User: What is the starting design, and how does it sit on its target?

The target, a DUF4136 domain-containing protein from Flavobacteriales, or possibly one domain of it: MKAVHLIFISFLTLTACYQSKIDKYNSIIDRVTRVEINFKNTGKKIELDKNQVEIFKDILKRNIEPEIQRKFIADIQIDLYANENRIGFLTVTDKVTNPFVNFDSDDLNFGFQMTYEIGQYLNEKE

The starting binder, a nanobody: QVQLVETGGGLVQPGGSLRLSCTASGFTVSEYLMTWYRQAPGKQRELVAVIYALDGGTNYTDSVRGRFTISRDNTKNMVYLQMNSLKPEDTAVYYCNVLFSDSWGQGTQVTVSS

This is the structural model for those sequences.
């Protein structure tokens, strides 16, 4: 097999893996019916109503670019529920120039740069 | 001072169309998540449509998807709601707002009736 064919095959498999991760993330977000936000610095806790949940789910799926998780002390934790069961959570640092988000669930974990939409939403709620 | 004024409502027959306008002052609409909500008599206010800051992506509640279109004109600092194929259940007072704001304007009445 020529080197060009191996490079092309490797690129296609990496692209498929990346899209599979985004598809799995979107599938988990689609199952969410309840969201709790905890602003750890102030102790403020918010439960989203039904309309807010649907918009926040759309916000969470926009422009996500998965990367390796970062270690930080979370300023905000966002718990994601399917009814009574927590199926994932987000931890956020928002006190820096480039805020970061870690997503964690039973079978998918990654980080991403906080999107403008998530940042604006959290700033409005804080 | 932030202000949002809704216009363009009226009486229309089923299957008809209306275009609602939202004039914003005191802030730039392209920098915020802008929304249309509606409230029918005896019901809670519900989200209808959203237009995202910067890239202008849109989303809709299922009952209006494919019939309503949210848009904006950044040079006029305005947001619009084009409503096509109107149904009697679309009868409501329509409000524009910044996403999750508690400050509401007077809204504009849309009545769909034969």
């Amino acid at each position: 097999m020529k080197a060009v064919h191996l490079i092309f095959i490797s690129f296609l498999t990496l692209t498929a893996c990346y899209q599979s991760k985004i598809d799995k993330y979107n599938s988990i977000i689609d199952r969410v019916t309840r969201v709790e936000i905890n602003f750890k610095n102030t102790g403020k806790k918010i439960e989203l109503d039904k309309n807010q949940v649907e918009i926040f789910k759309d916000i969470l799926k926009r422009n996500i670019e998965p990367e390796i998780q970062r270690k930080f002390i979370a300023d905000i934790q966002i718990d994601l529920y399917a009814n009574e069961n927590r199926i994932g959570f987000l931890t956020v640092t928002d006190k820096v120039t480039n805020p970061f988000v870690n997503f964690d669930s039973d079978d998918l974990n990654f980080g991403f740069q906080m999107t403008y939409e998530i940042g604006q939403y959290l700033n409005e709620k804080e | 001072q932030v202000q949002l004024v809704e216009t363009g409502g009226g009486l229309v027959q089923p299957g008809g169309s209306l275009r609602l306008s939202c004039t914003a002052s005191g802030f730039t609409v392209s920098e915020y998540l802008m929304t249309w909500y509606r409230q029918a008599p005896g019901k809670q206010r519900e989200l209808v449509a959203v237009i995202y800051a910067l890239d202008g992506g849109t989303n809709y509640t299922d009952s209006v998807r494919g019939r309503f279109t949210i848009s904006r004109d950044n040079t006029k600092n305005m947001v619009y709601l084009q409503m096509n194929s109107l149904k009697p259940e679309d009868t409501a007072v329509y409000y524009c707002n910044v996403l999750f704001s508690d400050s509401w304007g007077q809204g504009t009445q849309v009545t769909v009736s034969s």

Reply: All structures and binding outcomes here are computed, not measured. Numbering is sequential along each chain, not by an antibody scheme.

The nanobody lies across two helical stretches of the target. On one, binder Leu33, Leu47, Leu99 and Phe100 cover target Ile55 and Ile59, while binder Tyr52 and Asn59 hydrogen-bond to target Asp58. On the other, CDR1 meets target Tyr116 and Gln120, and binder Phe100 reaches target Tyr121. Binder Asp55 forms a salt bridge with target Arg62.

User: If the binder carried Leu33Ile, Leu54Ile and Asn59Leu, would it bind more strongly?

Reply: No, predicted binding stays about the same, so the start remains the running best. Binder Ile33 only grazes target Ile59 and loses a backbone hydrogen bond to target Gln120. Binder Ile54 still rests on target Tyr116, and binder Leu59 trades its hydrogen bond to target Asp58 for packing on target Ile55. Gains and losses may cancel.

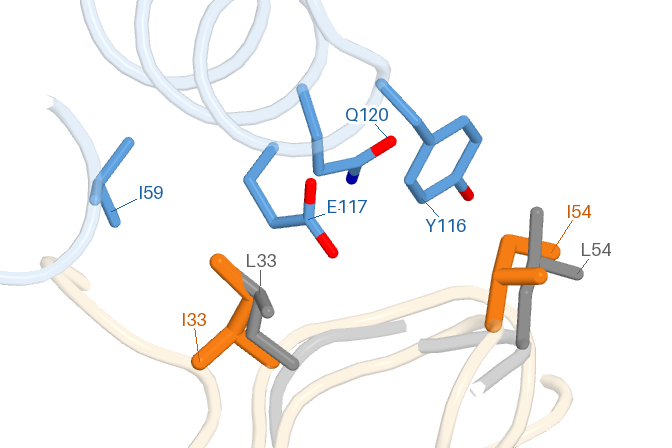
Leu33Ile and Leu54Ile near target Ile59, Tyr116, Glu117 and Gln120, with old side chains gray, new ones orange and target residues blue. These views use one predicted model apiece and draw its polar contacts as dashes; only those that persist from model to model count as bonds in the text.

User: What consequence does Tyr52Asn have for binding?

Reply: Predicted binding becomes weaker, and the replacement is dropped. Binder Tyr52 hydrogen-bonds to target Asp58 and lies against target Arg62 and Glu117. The variant has no reliable pose, but asparagine is probably too short to do both jobs.

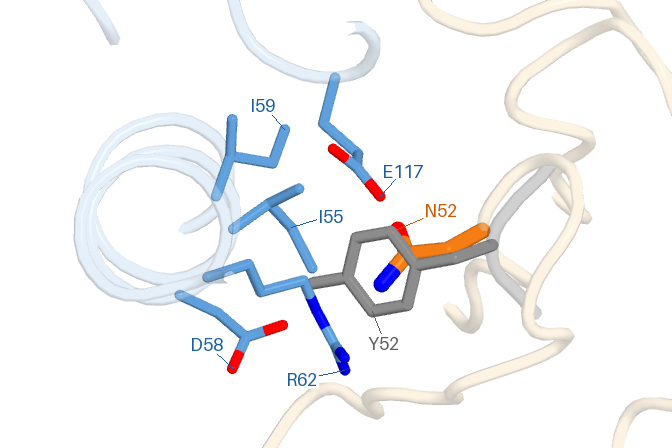
Tyr52Asn with target Asp58, Arg62 and Glu117.

User: Would Phe100Ile hurt how the binder sticks?

Reply: Yes, it is predicted to hurt, and is not kept. Binder Phe100 spans target Gln52, Ile55, Tyr121 and Lys125. With isoleucine the complex cannot be placed confidently; in this design, a smaller side chain may be unable to bridge the two helices.

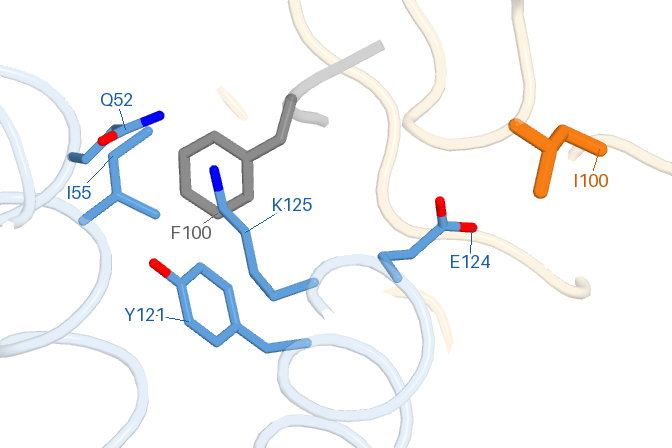
Phe100Ile, overlaid on the earlier pose, with target Gln52, Ile55, Tyr121 and Lys125.

User: How would Leu33Asn change engagement with the target?

Reply: It weakens predicted engagement, so leucine stays. Binder Leu33 covers target Ile59 and makes a backbone hydrogen bond to target Gln120. No dependable pose emerges, though a polar amide is plausibly a poor partner for an isoleucine.

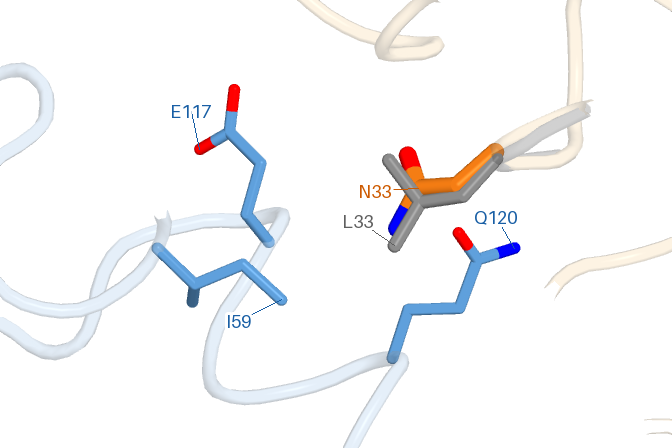
Leu33Asn, overlaid on the earlier pose, with target Ile59, Glu117 and Gln120.

User: With Val50Phe, would binding get stronger?

Reply: Yes, it is predicted to get much stronger, and this becomes the running best. Binder Val50 has no consistent contact, whereas phenylalanine reaches target Ile55 and Asp58. Binder Leu33 now also meets target Ile55, and binder Tyr52 adds hydrogen bonds to the backbone of target Asp58 and Ile59. The ring seems to fill a gap and settle its neighbours.

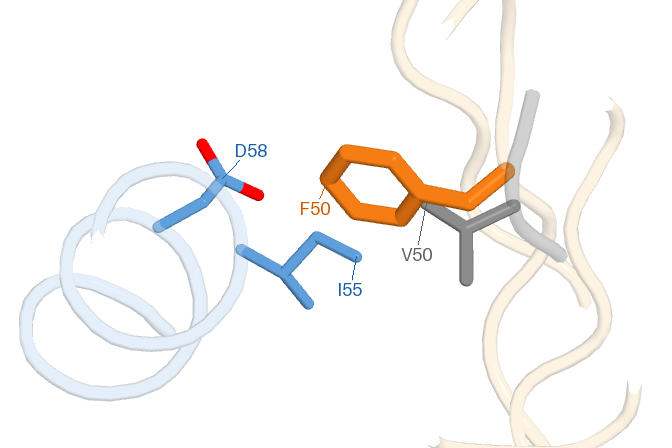
Val50Phe with target Ile55 and Asp58.

User: What do Glu31Asp, Tyr32Phe and Leu99Asp together do to binding?

Reply: Predicted binding becomes much weaker, and none is kept. Binder Asp31 retains its backbone hydrogen bonds, but binder Phe32 only brushes target Gln120, and binder Leu33 loses both target isoleucines. Binder Asp99 puts a negative charge near target Glu124, which leucine merely skims. Repulsion is a plausible cause, though this step does not isolate it.

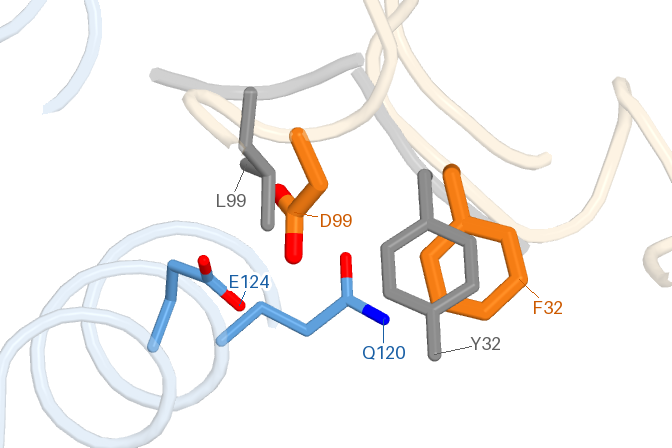
Leu99Asp and Tyr32Phe with target Gln120 and Glu124.

User: Would Tyr52Trp, Leu99Gly and Phe100Met hurt?

Reply: Yes, they are predicted to hurt badly, and are discarded without a credible pose. Tryptophan lacks the hydroxyl that binder Tyr52 offers target Asp58, glycine removes a side chain, and methionine replaces the ring on target Ile55 and Tyr121. Any of these could contribute.

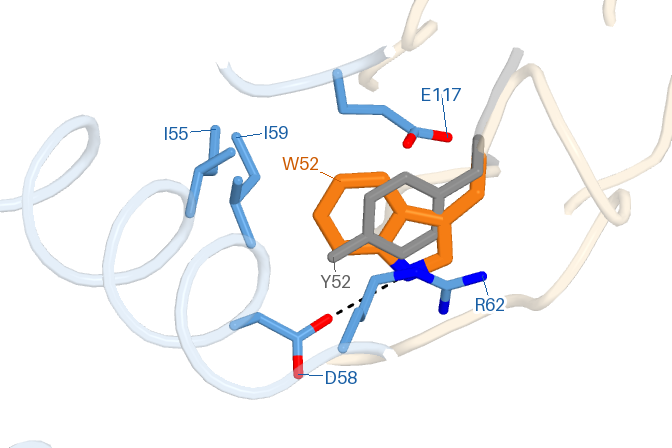
Tyr52Trp with target Asp58, Ile59, Arg62 and Glu117.

User: How would Phe50Asp, Asn59Ser and Leu99Tyr change engagement?

Reply: They weaken it greatly in the prediction, so the running best stands. The pose is uncertain, leaving only inference. Binder Asp50 would replace the ring covering target Ile55 with a negative charge near target Asp58, and binder Ser59 may fall short of that aspartate. The effect of binder Tyr99 cannot be separated from theirs.

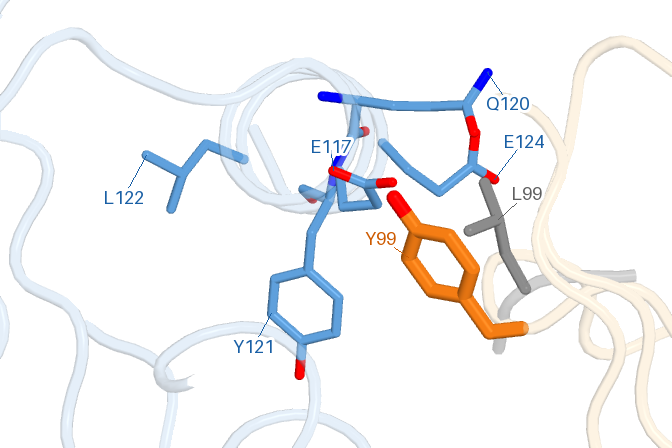
Leu99Tyr, overlaid on the earlier pose, with target Gln120, Tyr121 and Glu124.

User: If the binder carried Tyr52Arg, would it bind more strongly?

Reply: No, predicted binding weakens sharply instead, and tyrosine stays. Arginine might seem suited to target Asp58 and Glu117, but binder Tyr52 also lies against target Ile59 and the positive Arg62. No trustworthy pose results, suggesting that charge cannot substitute for the ring's fit and hydrogen bonds.

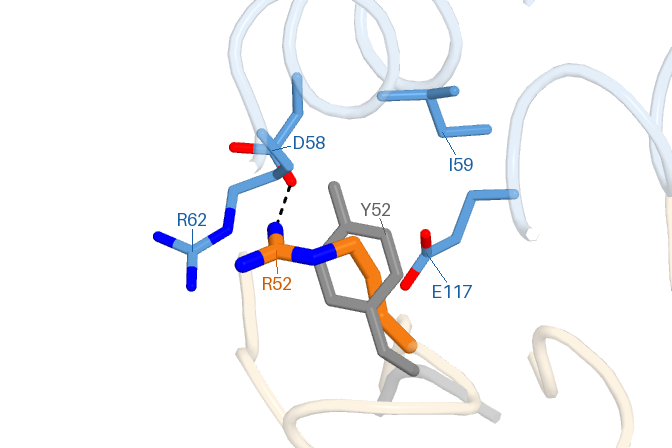
Tyr52Arg with target Asp58, Ile59, Arg62 and Glu117.

User: What consequence do Tyr32His, Asp55Glu and Asn59His have?

Reply: Essentially none is predicted, and they are not carried forward. Binder Glu55 preserves the salt bridge to target Arg62, and binder His59 hydrogen-bonds to target Glu54 as well as Asp58. However, binder His32 has less contact with target Gln120, and binder Glu31 loses its backbone bond to target Tyr116.

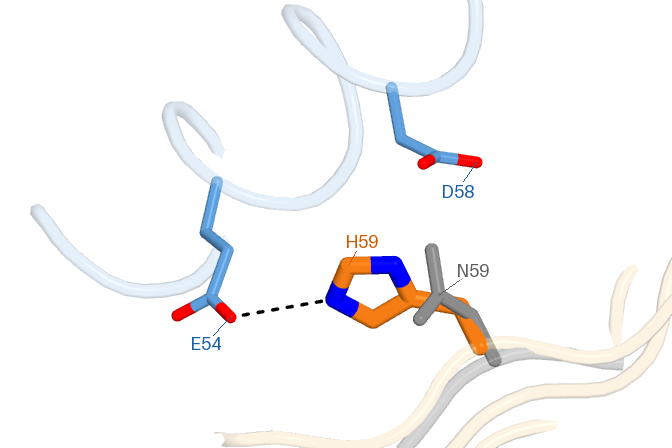
Asn59His with target Glu54 and Asp58.

User: Would Ser101Lys hurt how the binder sticks?

Reply: No, it likely has no real effect in the model, and the running best is unchanged. Binder Ser101 has no regular partner, and lysine only grazes target Glu124 without forming a salt bridge. A new backbone hydrogen bond from binder Phe100 to target Lys125 brings no clear benefit.

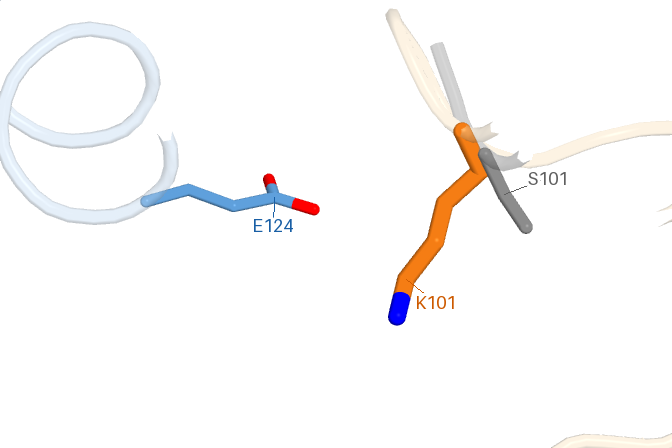
Ser101Lys with target Glu124.

User: How would Phe50His change engagement?

Reply: It weakens modelled engagement, so phenylalanine stays. Binder His50 still touches target Asp58 but loses target Ile55, and binder Tyr52 gives up hydrogen bonds to the target's Asp58 side chain and Ile59 backbone. A ring alone seems insufficient: it probably needs to be large and nonpolar enough to cover the isoleucine.

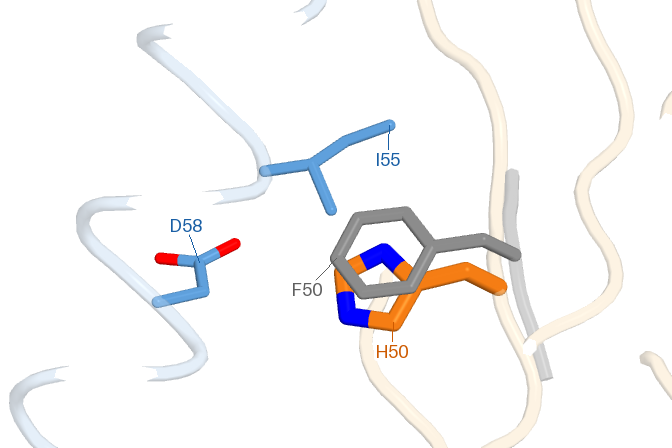
Phe50His with target Ile55 and Asp58.

User: With Tyr32Gln, Asp55Leu and Phe100Ile, would binding get stronger?

Reply: No, it is expected to weaken greatly, and all are dropped. There is no reliable pose to inspect. The binder loses a ring on target Gln120, the charge that pairs with target Arg62, and the ring on target Ile55 and Tyr121. Phe100Ile is already unfavorable alone in the starting design, so it may explain part of this.

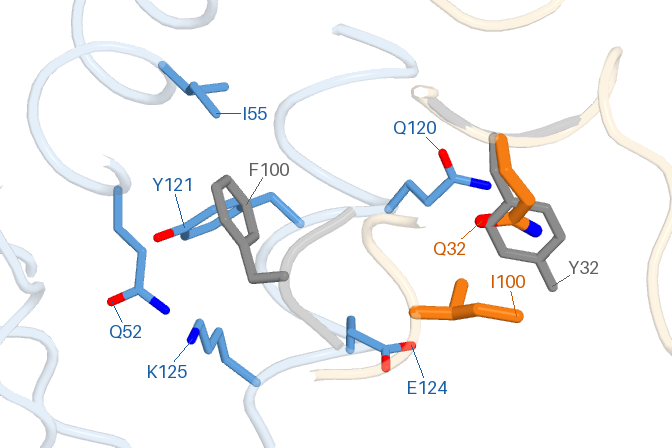
Phe100Ile and Tyr32Gln, overlaid on the earlier pose, with target Ile55, Gln120 and Tyr121.

User: What does Leu99Phe do to binding?

Reply: Predicted binding becomes stronger, giving a new running best that carries Val50Phe and Leu99Phe. Binder Leu99 only skims target Gln120 and Glu124, while phenylalanine nestles against target Ile55, Ile59, Gln120 and Tyr121. It appears to fill the largely hydrophobic space between the helices.

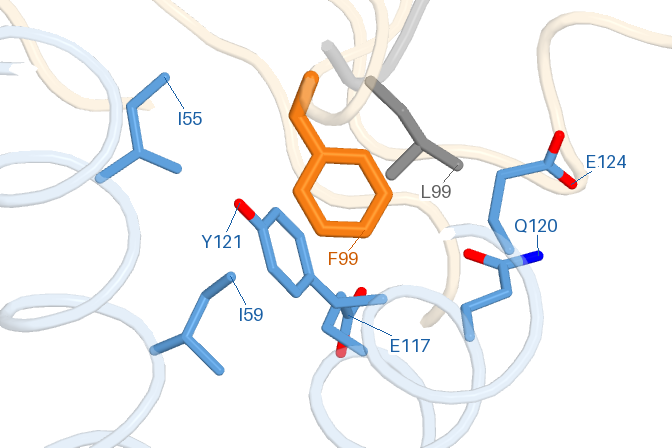
Leu99Phe with target Ile55, Ile59, Gln120 and Tyr121.

User: Would Ala53Ile, Phe100His and Ser101Thr hurt?

Reply: Yes, they are predicted to hurt a great deal, and none is retained. Binder Ala53 sits against target Tyr116 with a backbone bond to target Glu117, so isoleucine may crowd it. Histidine makes binder position 100, now on target Tyr121 and Glu124, more polar. Binder Ser101 has just a glancing contact with target Gln52. Without a dependable pose, the cause stays open.

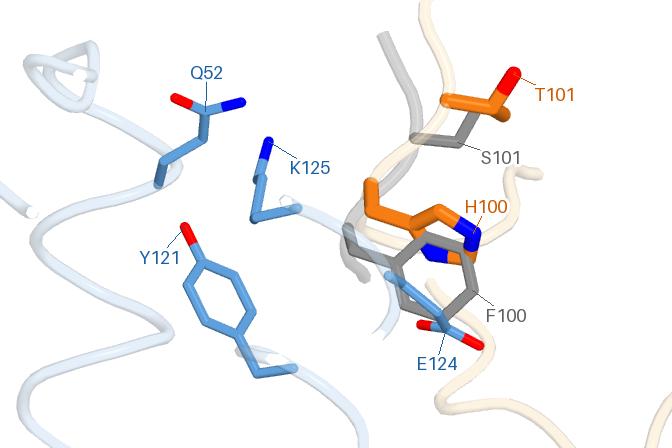
Phe100His and Ser101Thr with target Gln52, Tyr121, Glu124 and Lys125.

User: How would Phe50Trp, Asn59His and Phe100Val change engagement?

Reply: They strengthen predicted engagement, and all three enter the running best. Each keeps its predecessor's partners: binder Trp50 on target Ile55 and Asp58, binder His59 bonded to target Asp58, and binder Val100 at target Tyr121, Glu124 and Lys125. Binder Phe99 gains target Gln52, while two hydrogen bonds involving backbone atoms disappear elsewhere.

The contacts do not clearly explain the gain, and no single replacement can claim it. Valine may be tolerated where isoleucine was not because binder Phe99 now bridges the helices.

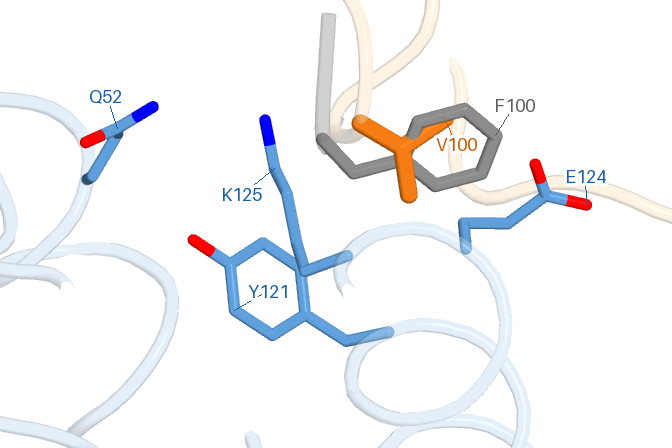
Phe100Val with target Gln52, Tyr121, Glu124 and Lys125.

User: If the binder carried Thr35Ile, Tyr52Ser and Leu54Val, would it bind more strongly?

Reply: No, predicted binding weakens instead, and they are set aside. Binder Ile35 packs more fully on target Ile55, and binder Val54 adds contact with target Glu117. Binder Ser52 hydrogen-bonds to target Arg62 and Glu117, but loses tyrosine's packing and its bond to target Asp58. The salt bridge from binder Asp55 also goes. Those losses may outweigh the new contacts.

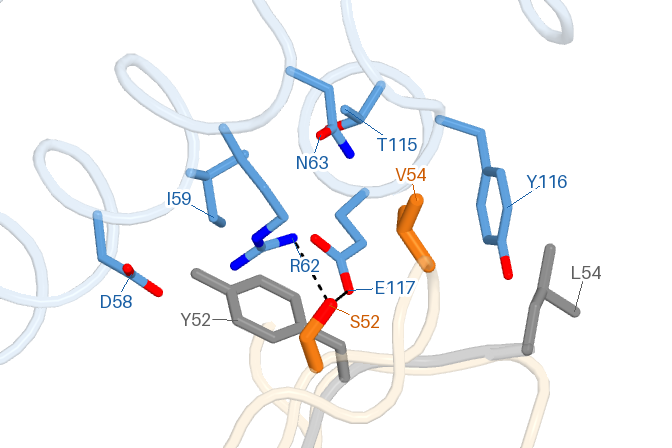
Tyr52Ser and Leu54Val with target Asp58, Arg62, Tyr116 and Glu117.

User: What consequence do Tyr32Asn, Leu33Arg and Tyr52Asn have?

Reply: Predicted binding becomes far weaker, so the running best stands. No convincing pose is found. Binder Tyr32, which meets target Gln120 and Glu124, is shortened, and binder Arg33 would bring a charge to target Ile55 and Ile59. Tyr52Asn is also unfavorable alone in the starting design.

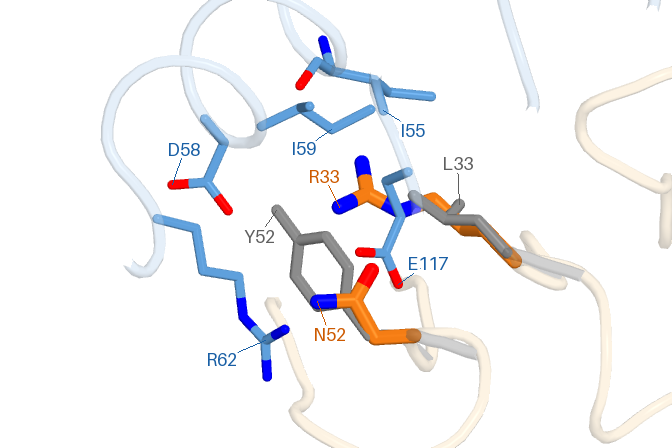
Leu33Arg and Tyr52Asn, overlaid on the earlier pose, with target Ile55, Asp58, Ile59 and Arg62.

User: Which design comes out best, and what does this target want?

Reply: The best carries Val50Trp, Asn59His, Leu99Phe and Phe100Val. It has a confidently modelled interface and is predicted to bind far better than the start.

Its sequence: QVQLVETGGGLVQPGGSLRLSCTASGFTVSEYLMTWYRQAPGKQRELVAWIYALDGGTHYTDSVRGRFTISRDNTKNMVYLQMNSLKPEDTAVYYCNVFVSDSWGQGTQVTVSS

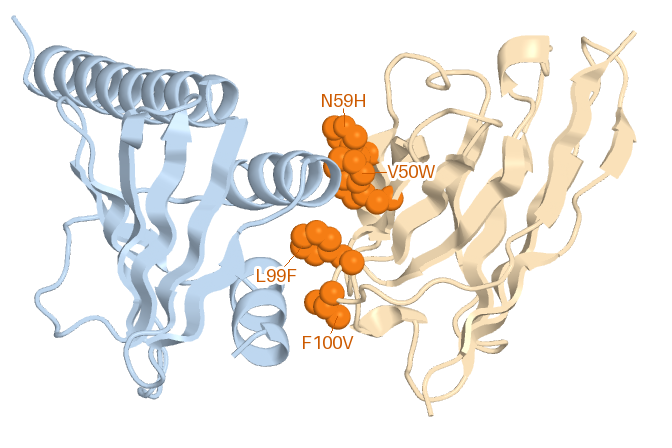
The whole final complex, with the target pale blue, the binder pale orange and side chains that differ from the start as orange spheres.

The predictions favor hydrophobic cover over target Ile55, Ile59 and Tyr121. That means phenylalanine or tryptophan at binder position 50, phenylalanine at 99 and leucine at 33. The phenylalanines at 50 and 99 are the two gains shown by single replacements. Binder position 100 favors a nonpolar side chain, with valine accepted in a design that also has Phe99 and Trp50.

Around that core, the predictions favor keeping binder Tyr52, which combines packing with a hydrogen bond to target Asp58; every variant replacing it fares worse. The best design also keeps an acid at binder position 55 for target Arg62, a hydrogen-bonding side chain at 59 for target Asp58, and binder Tyr32 against target Gln120 and Glu124.

They disfavor polar replacements at binder positions 33 and 50, and shrinking position 100 while it still bridges the helices. Acids at binder positions 50 and 99, near target Asp58 and Glu124, also look best avoided, although that evidence comes only from combined replacements.